# Tuning a minibinder against putidaredoxin

Putidaredoxin is a small bacterial iron-sulfur protein that carries electrons to cytochrome P450cam. The site considered here consisted of several loops, one side of a short helix and the C-terminal tail.

Target sequence: MSKVVYVSHDGTRRELDVADGVSLMQAAVSNGIYDIVGDCGGSASCATCHVYVNEAFTDKVPAANEREIGMLECVTAELKPNSRLCCQIIMTPELDGIVVDVPDRQW

Starting sequence of the 72-residue minibinder: GYVEYQFVKGVEYILKNFRLSKKKRREIRRHAGYALEMLRKARKLKDKEFALEAKIGIARQFFRQAERIINN

Structure prediction before any mutation:
């Protein structure tokens, strides 16, 4: 298992232990981090799991594919270079300690 | 579009047919407004098949969140 830290808009930090192969969206939803709404099952067909990946990890997270890039255009919060849909970030040991900031609005 | 129309009908159904506190009604309306913004952005996507899929996904996410609001 590896650690992920979710930083809510108000600065509240939640740390979870996440099994390899579990998306950061699935982990958040399963552990009651309601700032992340994503219920799309990881298909990248909704824009409600928008997060900002800490710059220390942007090179370790696989690049967004065309579908994710398109859905990121639909988010209601500010789109930043480190914006991702966390349903597309799958936990691996290389991502241990990854920090994601949750935007000021999910919708 | 058809998805946007069905989305609005679903929101109206919830607000008409559930006994909701004033706080819950405001919360559902606020979330619906944001979801409509996302639907409008998805309508502008170049790939029409992807745009439709995106709109359906956005609508589904809203109604799952509305269910949570109703039941809490």
């Amino acid at each position: 298992m590896s650690k992920v830290v979710y930083v809510s808009h108000d600065g509240t930090r939640r740390e979870l232990d996440v099994a390899d192969g579990v998306s950061l969206m699935q982990a958040a939803v399963s552990n009651g981090i309601y700032d992340i709404v994503g219920d799309c099952g990881g298909s990248a067909s909704c824009a409600t799991c928008h997060v900002y990946v800490n710059e220390a990890f942007t090179d370790k997270v696989p690049a967004a594919n065309e579908r994710e890039i398109g859905m990121l255009e639909c988010v209601t919060a500010e789109l930043k270079p480190n914006s991702r849909l966390c349903c597309q970030i799958i936990m691996t040991p290389e991502l241990d300690g990854i920090v994601v900031d949750v935007p000021d609005r999910q919708w | 579009g058809y998805v946007e129309y069905q989305f609005v009908k679903g929101v109206e159904y919830i607000l008409k047919n559930f006994r909701l506190s004033k706080k819950k009604r405001r919360e559902i309306r606020r979330h619906a407004g944001y979801a409509l913004e996302m639907l409008r952005k998805a309508r502008k996507l170049k790939d029409k098949e992807f745009a439709l899929e995106a709109k359906i996904g956005i609508a589904r996410q809203f109604f799952r969140q509305a269910e949570r609001i109703i039941n809490n």

Every structure and outcome below was computed, and none was measured. Each variant was made from the best design so far, called the reference, and compared with it. The first reference was the starting design, which had no reliable placement on the target. Target residues are labelled as such; all others belong to the binder.

## 1. H31D/Q61E/Q65H

The first variant, H31D/Q61E/Q65H, ranked higher than the start and became the reference. The binder now had a credible binding mode. On helix 3, E61 lay against target G38, D39 and C46 and hydrogen-bonded to the backbone of that aspartate, despite their like charges. H65 rested on target W107, which D31 on helix 2 only grazed. Because the mutations arrived together, none could take sole credit.

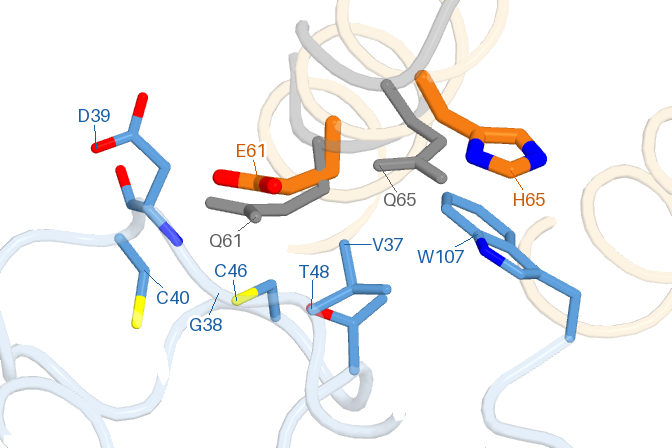
Q61E/Q65H beside target G38, D39, C46 and W107, with old side chains in gray, new ones in orange and target residues in blue. In every panel, a dashed line is a polar contact in that particular model; the discussion ignores those that don't recur across predictions.

## 2. M38F/F50W/I58M

M38F/F50W/I58M left predicted affinity about level, and the reference stayed. On helix 2, F38 kept methionine's contact with target A47 but traded target T76 and W107 for target M71 and C74. On helix 3, W50 met target R67 and M71 as phenylalanine had, while M58 reached target A47, T48 and W107, where isoleucine had only brushed the tryptophan. Even with a new salt bridge from K48 to target E66, the rearrangement brought no net benefit.

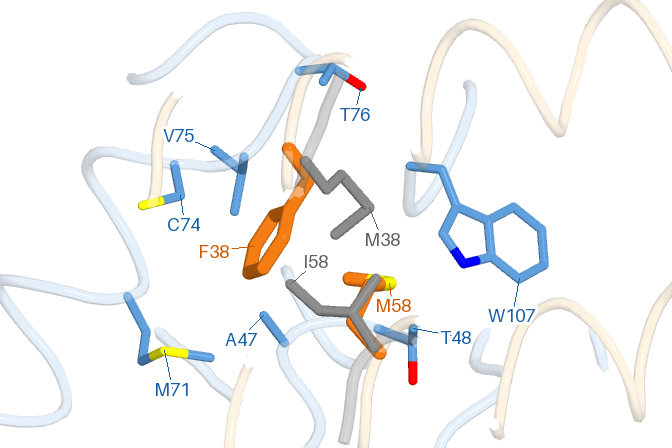
M38F/I58M among target A47, T48, M71, C74 and W107.

## 3. L45K/A54L/F62L

With L45K/A54L/F62L, the ranking was essentially unchanged, and the mutations were not kept. In the loop between helices 2 and 3, K45 stayed against target G70, adding a hydrogen bond to its backbone and a salt bridge to target E73. On helix 3, L54 extended from target M71 to target C46, and L62 still touched target W107. The added contacts did not explain the flat result.

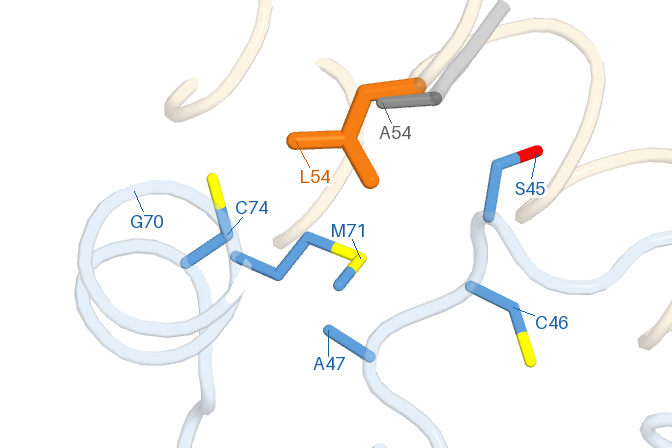
A54L near target C46 and M71.

## 4. D31P/E53D/E61Y

Predicted affinity fell with D31P/E53D/E61Y, and the binder could no longer be placed reliably. In the reference, E53 on helix 3 had formed a salt bridge with target R67, and E61 had fitted against the loop around target D39. Proline may have distorted helix 2, or tyrosine may have crowded that loop, but the effects could not be separated.

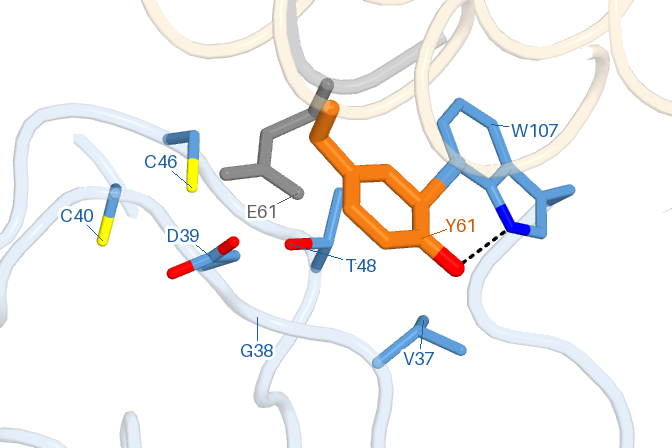
E61Y with target G38, D39, C46 and W107.

## 5. L45K/F50M/E53K

L45K/F50M/E53K ranked far lower and gave no trustworthy complex. The mutations replaced the leucine on target G70, removed the aromatic ring from target R67 and M71, and reversed the charge that had paired with that arginine. Repulsion between K53 and target R67 was a plausible contributor, though it was not tested alone.

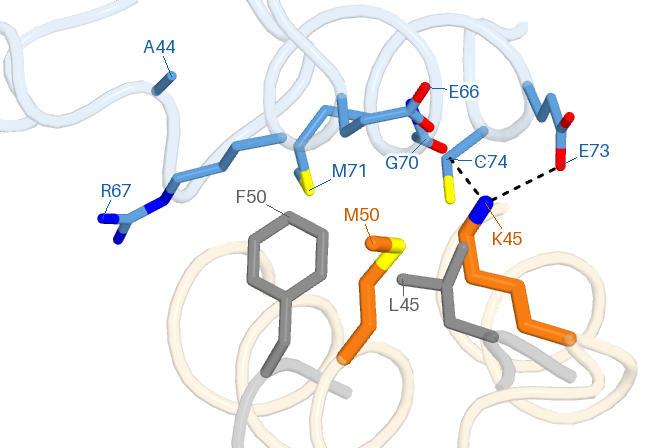
L45K/F50M with target R67, G70, M71 and E73.

## 6. L45K/F50W

The pair L45K/F50W ranked lower than the reference. Its position on the target was too uncertain to show what became of the contacts with target R67, G70 and M71. Each mutation had appeared in a neutral variant, so their effects seemed to depend on the changes accompanying them.

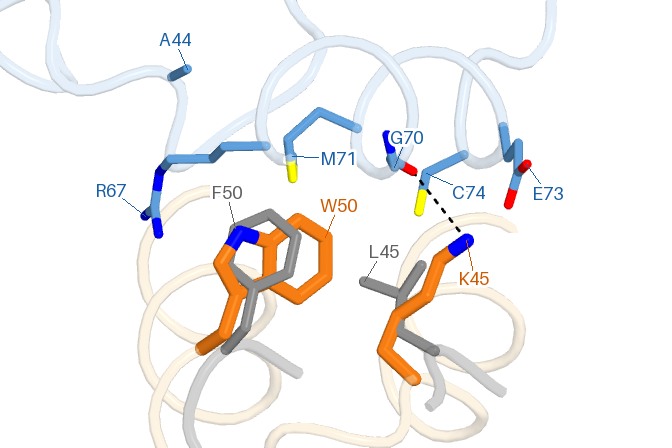
L45K/F50W near target R67, G70 and M71.

## 7. Y34S/A35G

Y34S/A35G raised predicted affinity sharply and was carried forward in the new reference. Both helix 2 residues shrank. Tyrosine had leaned on target R105 and W107; serine kept the tryptophan contact and hydrogen-bonded to the arginine. G35 only skimmed target W107, where alanine had made fuller contact.

Elsewhere, D31 settled onto target W107 and I58 onto target M71, while M38 left target A47 and T76 and K41 lost a hydrogen bond to the backbone of target V75. E61 now lay against target V37, G38, T48 and W107. The smaller pair probably let the target's bulky tryptophan sit more comfortably against the binder.

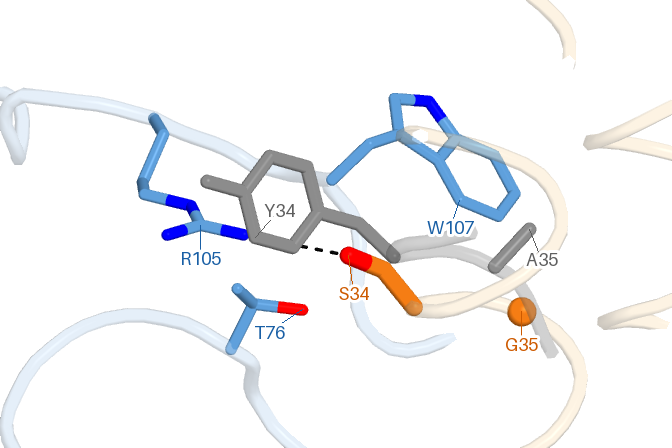
Y34S/A35G facing target T76, R105 and W107.

## 8. D31K/E61Q

D31K/E61Q ranked lower than this reference. K31 still met target W107, as did Q61, but the glutamine exchanged target V37, G38 and T48 for target C46. I58 also left target M71. Either lost carboxylate could have mattered, although neither had formed a salt bridge with the target.

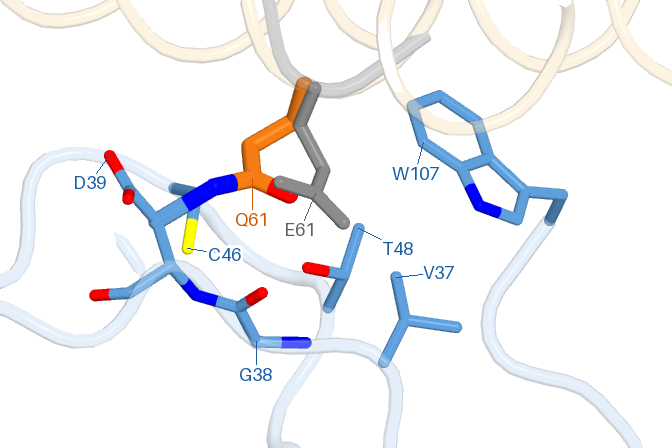
E61Q among target V37, G38, C46, T48 and W107.

## 9. G35A/H65Q

Restoring two starting residues with G35A/H65Q made predicted affinity fall steeply. A35 again pressed against target W107, and Q65 touched target V37 as well as the tryptophan. I58 lost target M71, and E61 came near the like charge of target D39. The added methyl group may have crowded the indole, or histidine's ring may have suited it better than an amide.

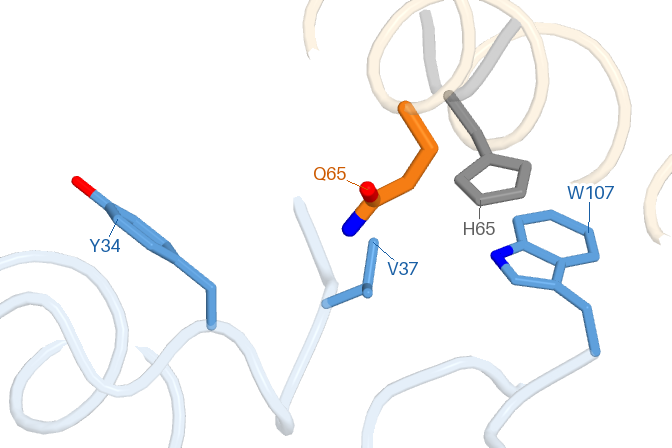
H65Q beside target V37 and W107.

## 10. M38A

On its own, M38A ranked lower. Methionine had lain against target W107, whereas alanine made only a glancing contact with target C74. I58 gained contact with the tryptophan, while E61 lost target V37 and approached target D39. This isolated mutation suggested that position 38 needed hydrophobic bulk, consistent with the earlier neutral variant containing phenylalanine.

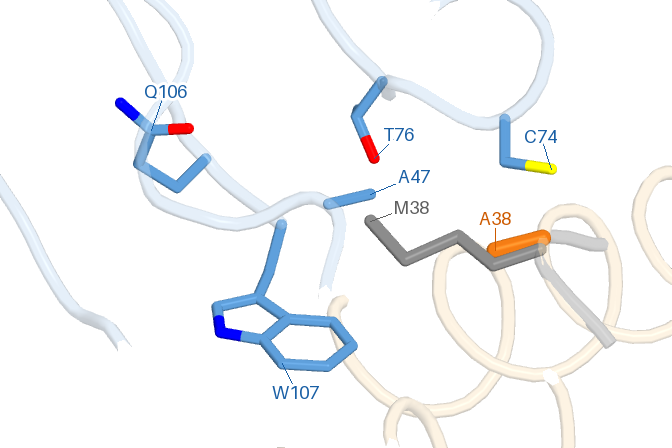
M38A with target C74, T76 and W107.

## 11. L45A/F50M/E61I

A large fall in predicted affinity followed L45A/F50M/E61I, which had no dependable docking arrangement. The original residues had spanned the site: L45 on target G70, F50 on target R67 and M71, and E61 on target V37, G38, T48 and W107. Disturbing all these patches at once may have left too little to orient the binder.

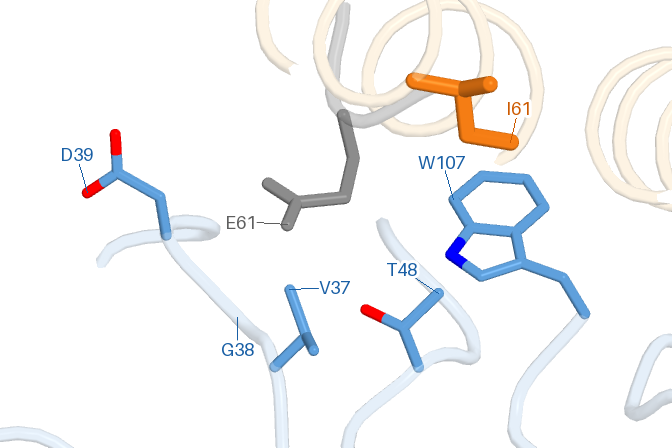
E61I laid onto the reference's pose, near target V37, G38, T48 and W107.

## 12. D31L/E61D

The variant D31L/E61D ranked lower. L31 preserved the contact with target W107. D61 also retained it but no longer reached target V37, G38 or T48, and I58 parted from target M71. Aspartate has glutamate's charge with one less methylene, so reach at position 61 appeared to matter, although the change at 31 could have shared the cost.

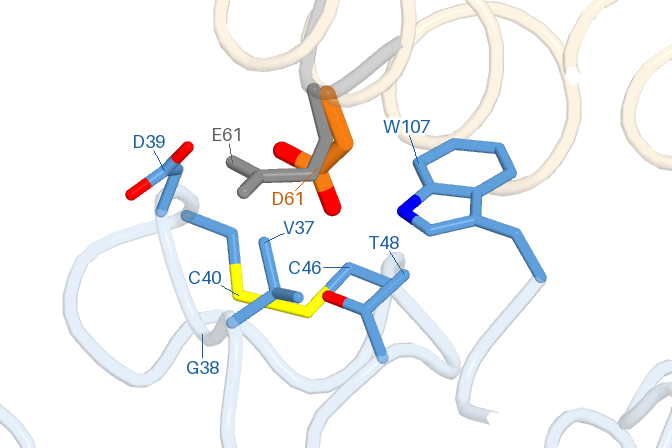
E61D near target V37, G38, T48 and W107.

## 13. D31A/K41L/F62M

Predicted affinity fell a long way with D31A/K41L/F62M. Each position kept its partner: target W107 for 31 and 62, and target C74 for 41 on helix 2. These direct contacts did not account for the loss. Indirect changes may have contributed, since R30 approached the similarly positive target R105 and E61 slipped from target V37 and T48 to target C46.

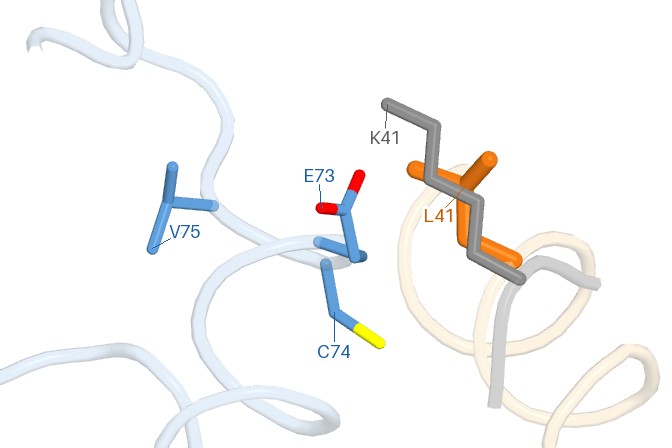
K41L beside target E73, C74 and V75.

## 14. E53D

E53D alone ranked about even with the reference and was not adopted. The shorter acid gave up contact with target S45 but maintained the salt bridge to target R67. Length seemed unimportant here, which hinted that the other mutations in variant 4 had caused its decline, albeit on a different reference.

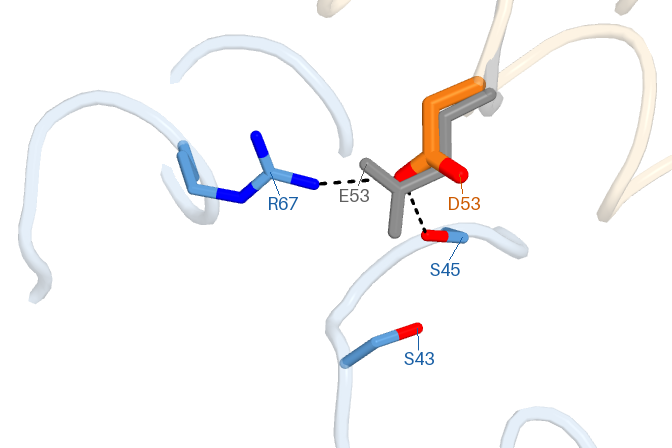
E53D with target S43, S45 and R67.

## 15. I58T/F62M

I58T/F62M ranked much lower, with no convincing placement of the binder. I58 had touched target M71, and F62, a helical turn away, target W107. A small polar residue and a flexible thioether may have weakened this hydrophobic face of helix 3. Both variants containing F62M fell heavily, but neither isolated it, and leucine had been tolerated there in variant 3.

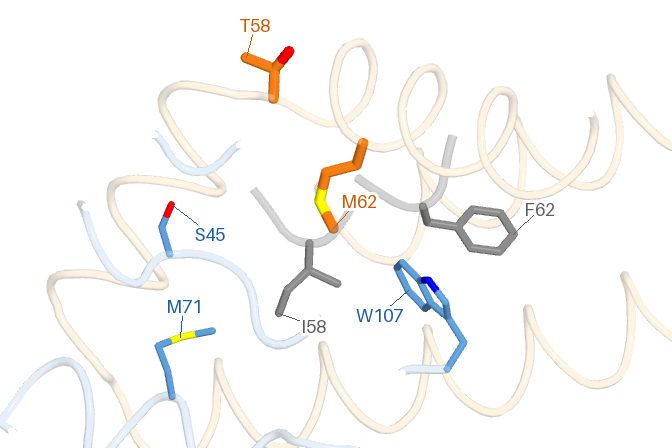
I58T/F62M laid onto the reference's pose, with target S45, M71 and W107.

## 16. E61Q/H65Q

Returning to two starting glutamines, E61Q/H65Q, lowered predicted affinity. Q61 swapped target V37 and T48 for target D39 and C46, hydrogen-bonding to the aspartate's backbone. Q65 only grazed target V37 and W107, where histidine had sat against the tryptophan, and I58 lost target M71. The result supported E61 and H65 as a pair, without showing which mattered more.

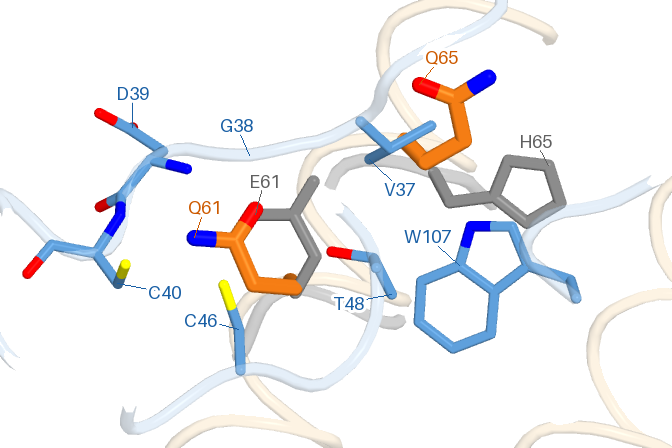
E61Q/H65Q among target V37, D39, C46 and W107.

## 17. D31K/S34Y/G57S

D31K/S34Y/G57S ranked far below the reference. K31 remained on target W107. Y34 spread across target T76, R105 and W107 but lacked serine's hydrogen bond to the arginine. On helix 3, where glycine had scarcely reached the target, S57 hydrogen-bonded to the backbone of target S45. Renewed bulk at 34 was a plausible cause, though D31K had also appeared in a lower-ranking variant.

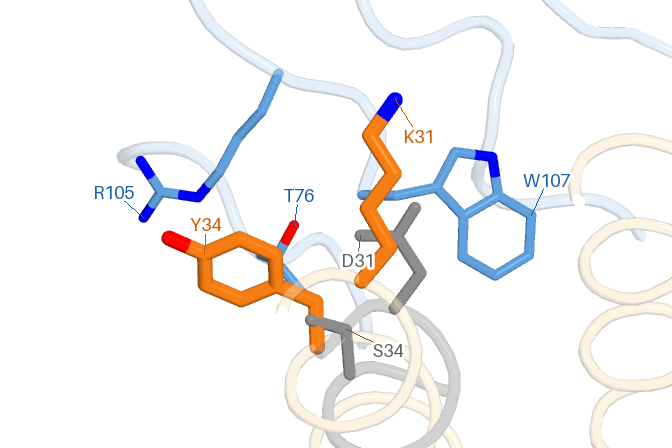
D31K/S34Y facing target T76, R105 and W107.

## 18. F50D/A54Y/F62W

With F50D/A54Y/F62W, predicted affinity dropped sharply. D50 formed a salt bridge with target R67 but gave up the ring's packing against that residue and target M71. Y54 added target S45 and R67 to alanine's contact with target M71, including a hydrogen bond to the arginine's backbone. W62 stayed on target W107. The new polar bonds perhaps could not offset lost hydrophobic cover or crowding by larger rings.

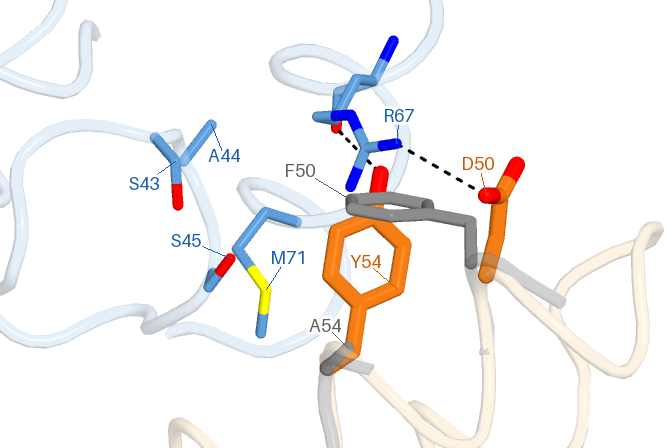
F50D/A54Y near target S45, R67 and M71.

## 19. G57N

The single mutation G57N ranked higher and became the reference. Glycine had only brushed target S45 and C46; asparagine nestled against the serine and hydrogen-bonded to its backbone. An amide suits exposed loop backbone, and replacing glycine may also have steadied the helix.

The salt bridge to target R67 passed from E53 to D47 in the binder's loop. Predicted affinity rose even though I58 lost target M71, E61 lost target V37 and R30 moved near target R105.

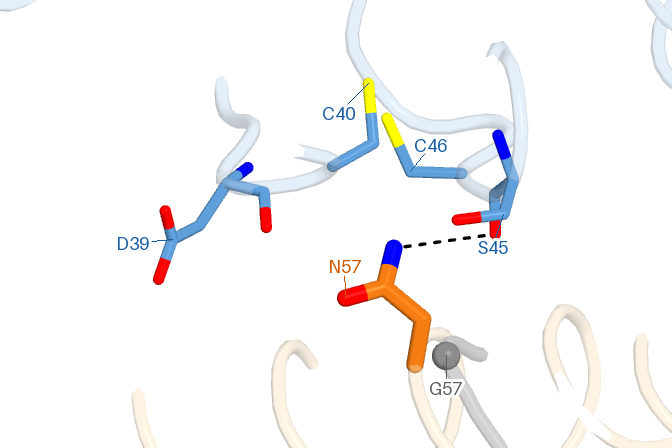
G57N beside target S45 and C46.

## The resulting design

Variant 19 was the best overall and ranked far higher than the start. It carried H31D/Y34S/A35G/G57N/Q61E/Q65H, and its interface was predicted with confidence.

Final sequence: GYVEYQFVKGVEYILKNFRLSKKKRREIRRDAGSGLEMLRKARKLKDKEFALEAKINIAREFFRHAERIINN

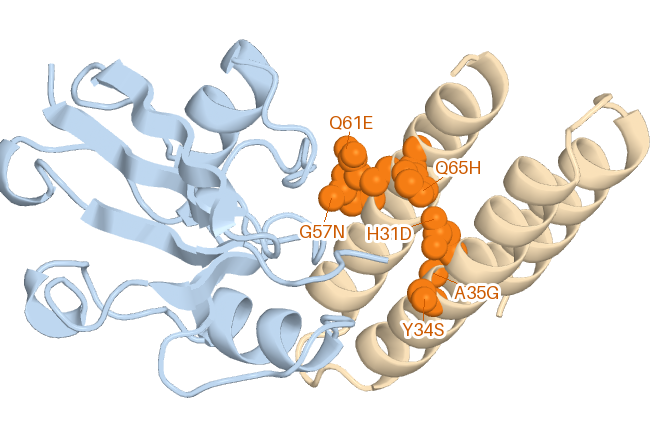
The whole final complex, with the target in pale blue, the binder in pale orange and side chains that differ from the start as orange spheres.

## What this target wants from a binder

The predictions favored a roomy cradle for target W107, formed by D31, S34, M38, E61, F62 and H65. Small residues at 34 and 35 together gave the largest step up, with S34 hydrogen-bonding to target R105. Position 38 did better with a sizeable hydrophobic side chain than with alanine.

Along the target's loops, the models favored polar side chains able to reach the backbone: asparagine at 57 for target S45, the only gain traced to one mutation, and glutamate at 61 for target D39, whose charge was met by R64. At the target's helix, they retained F50 and A54 on target M71, L45 on target G70, K41 on target C74 and an acid, at 47 or 53, beside target R67.

The predictions argued against restoring bulk at 34 and 35, replacing E61, reversing the charge at 53, or thinning the hydrophobic residues at 50 and 58. These warnings came from combined mutations and so remained tentative for any one position. Extra contacts alone were a poor guide, since several variants gained hydrogen bonds or salt bridges without any rise in predicted affinity.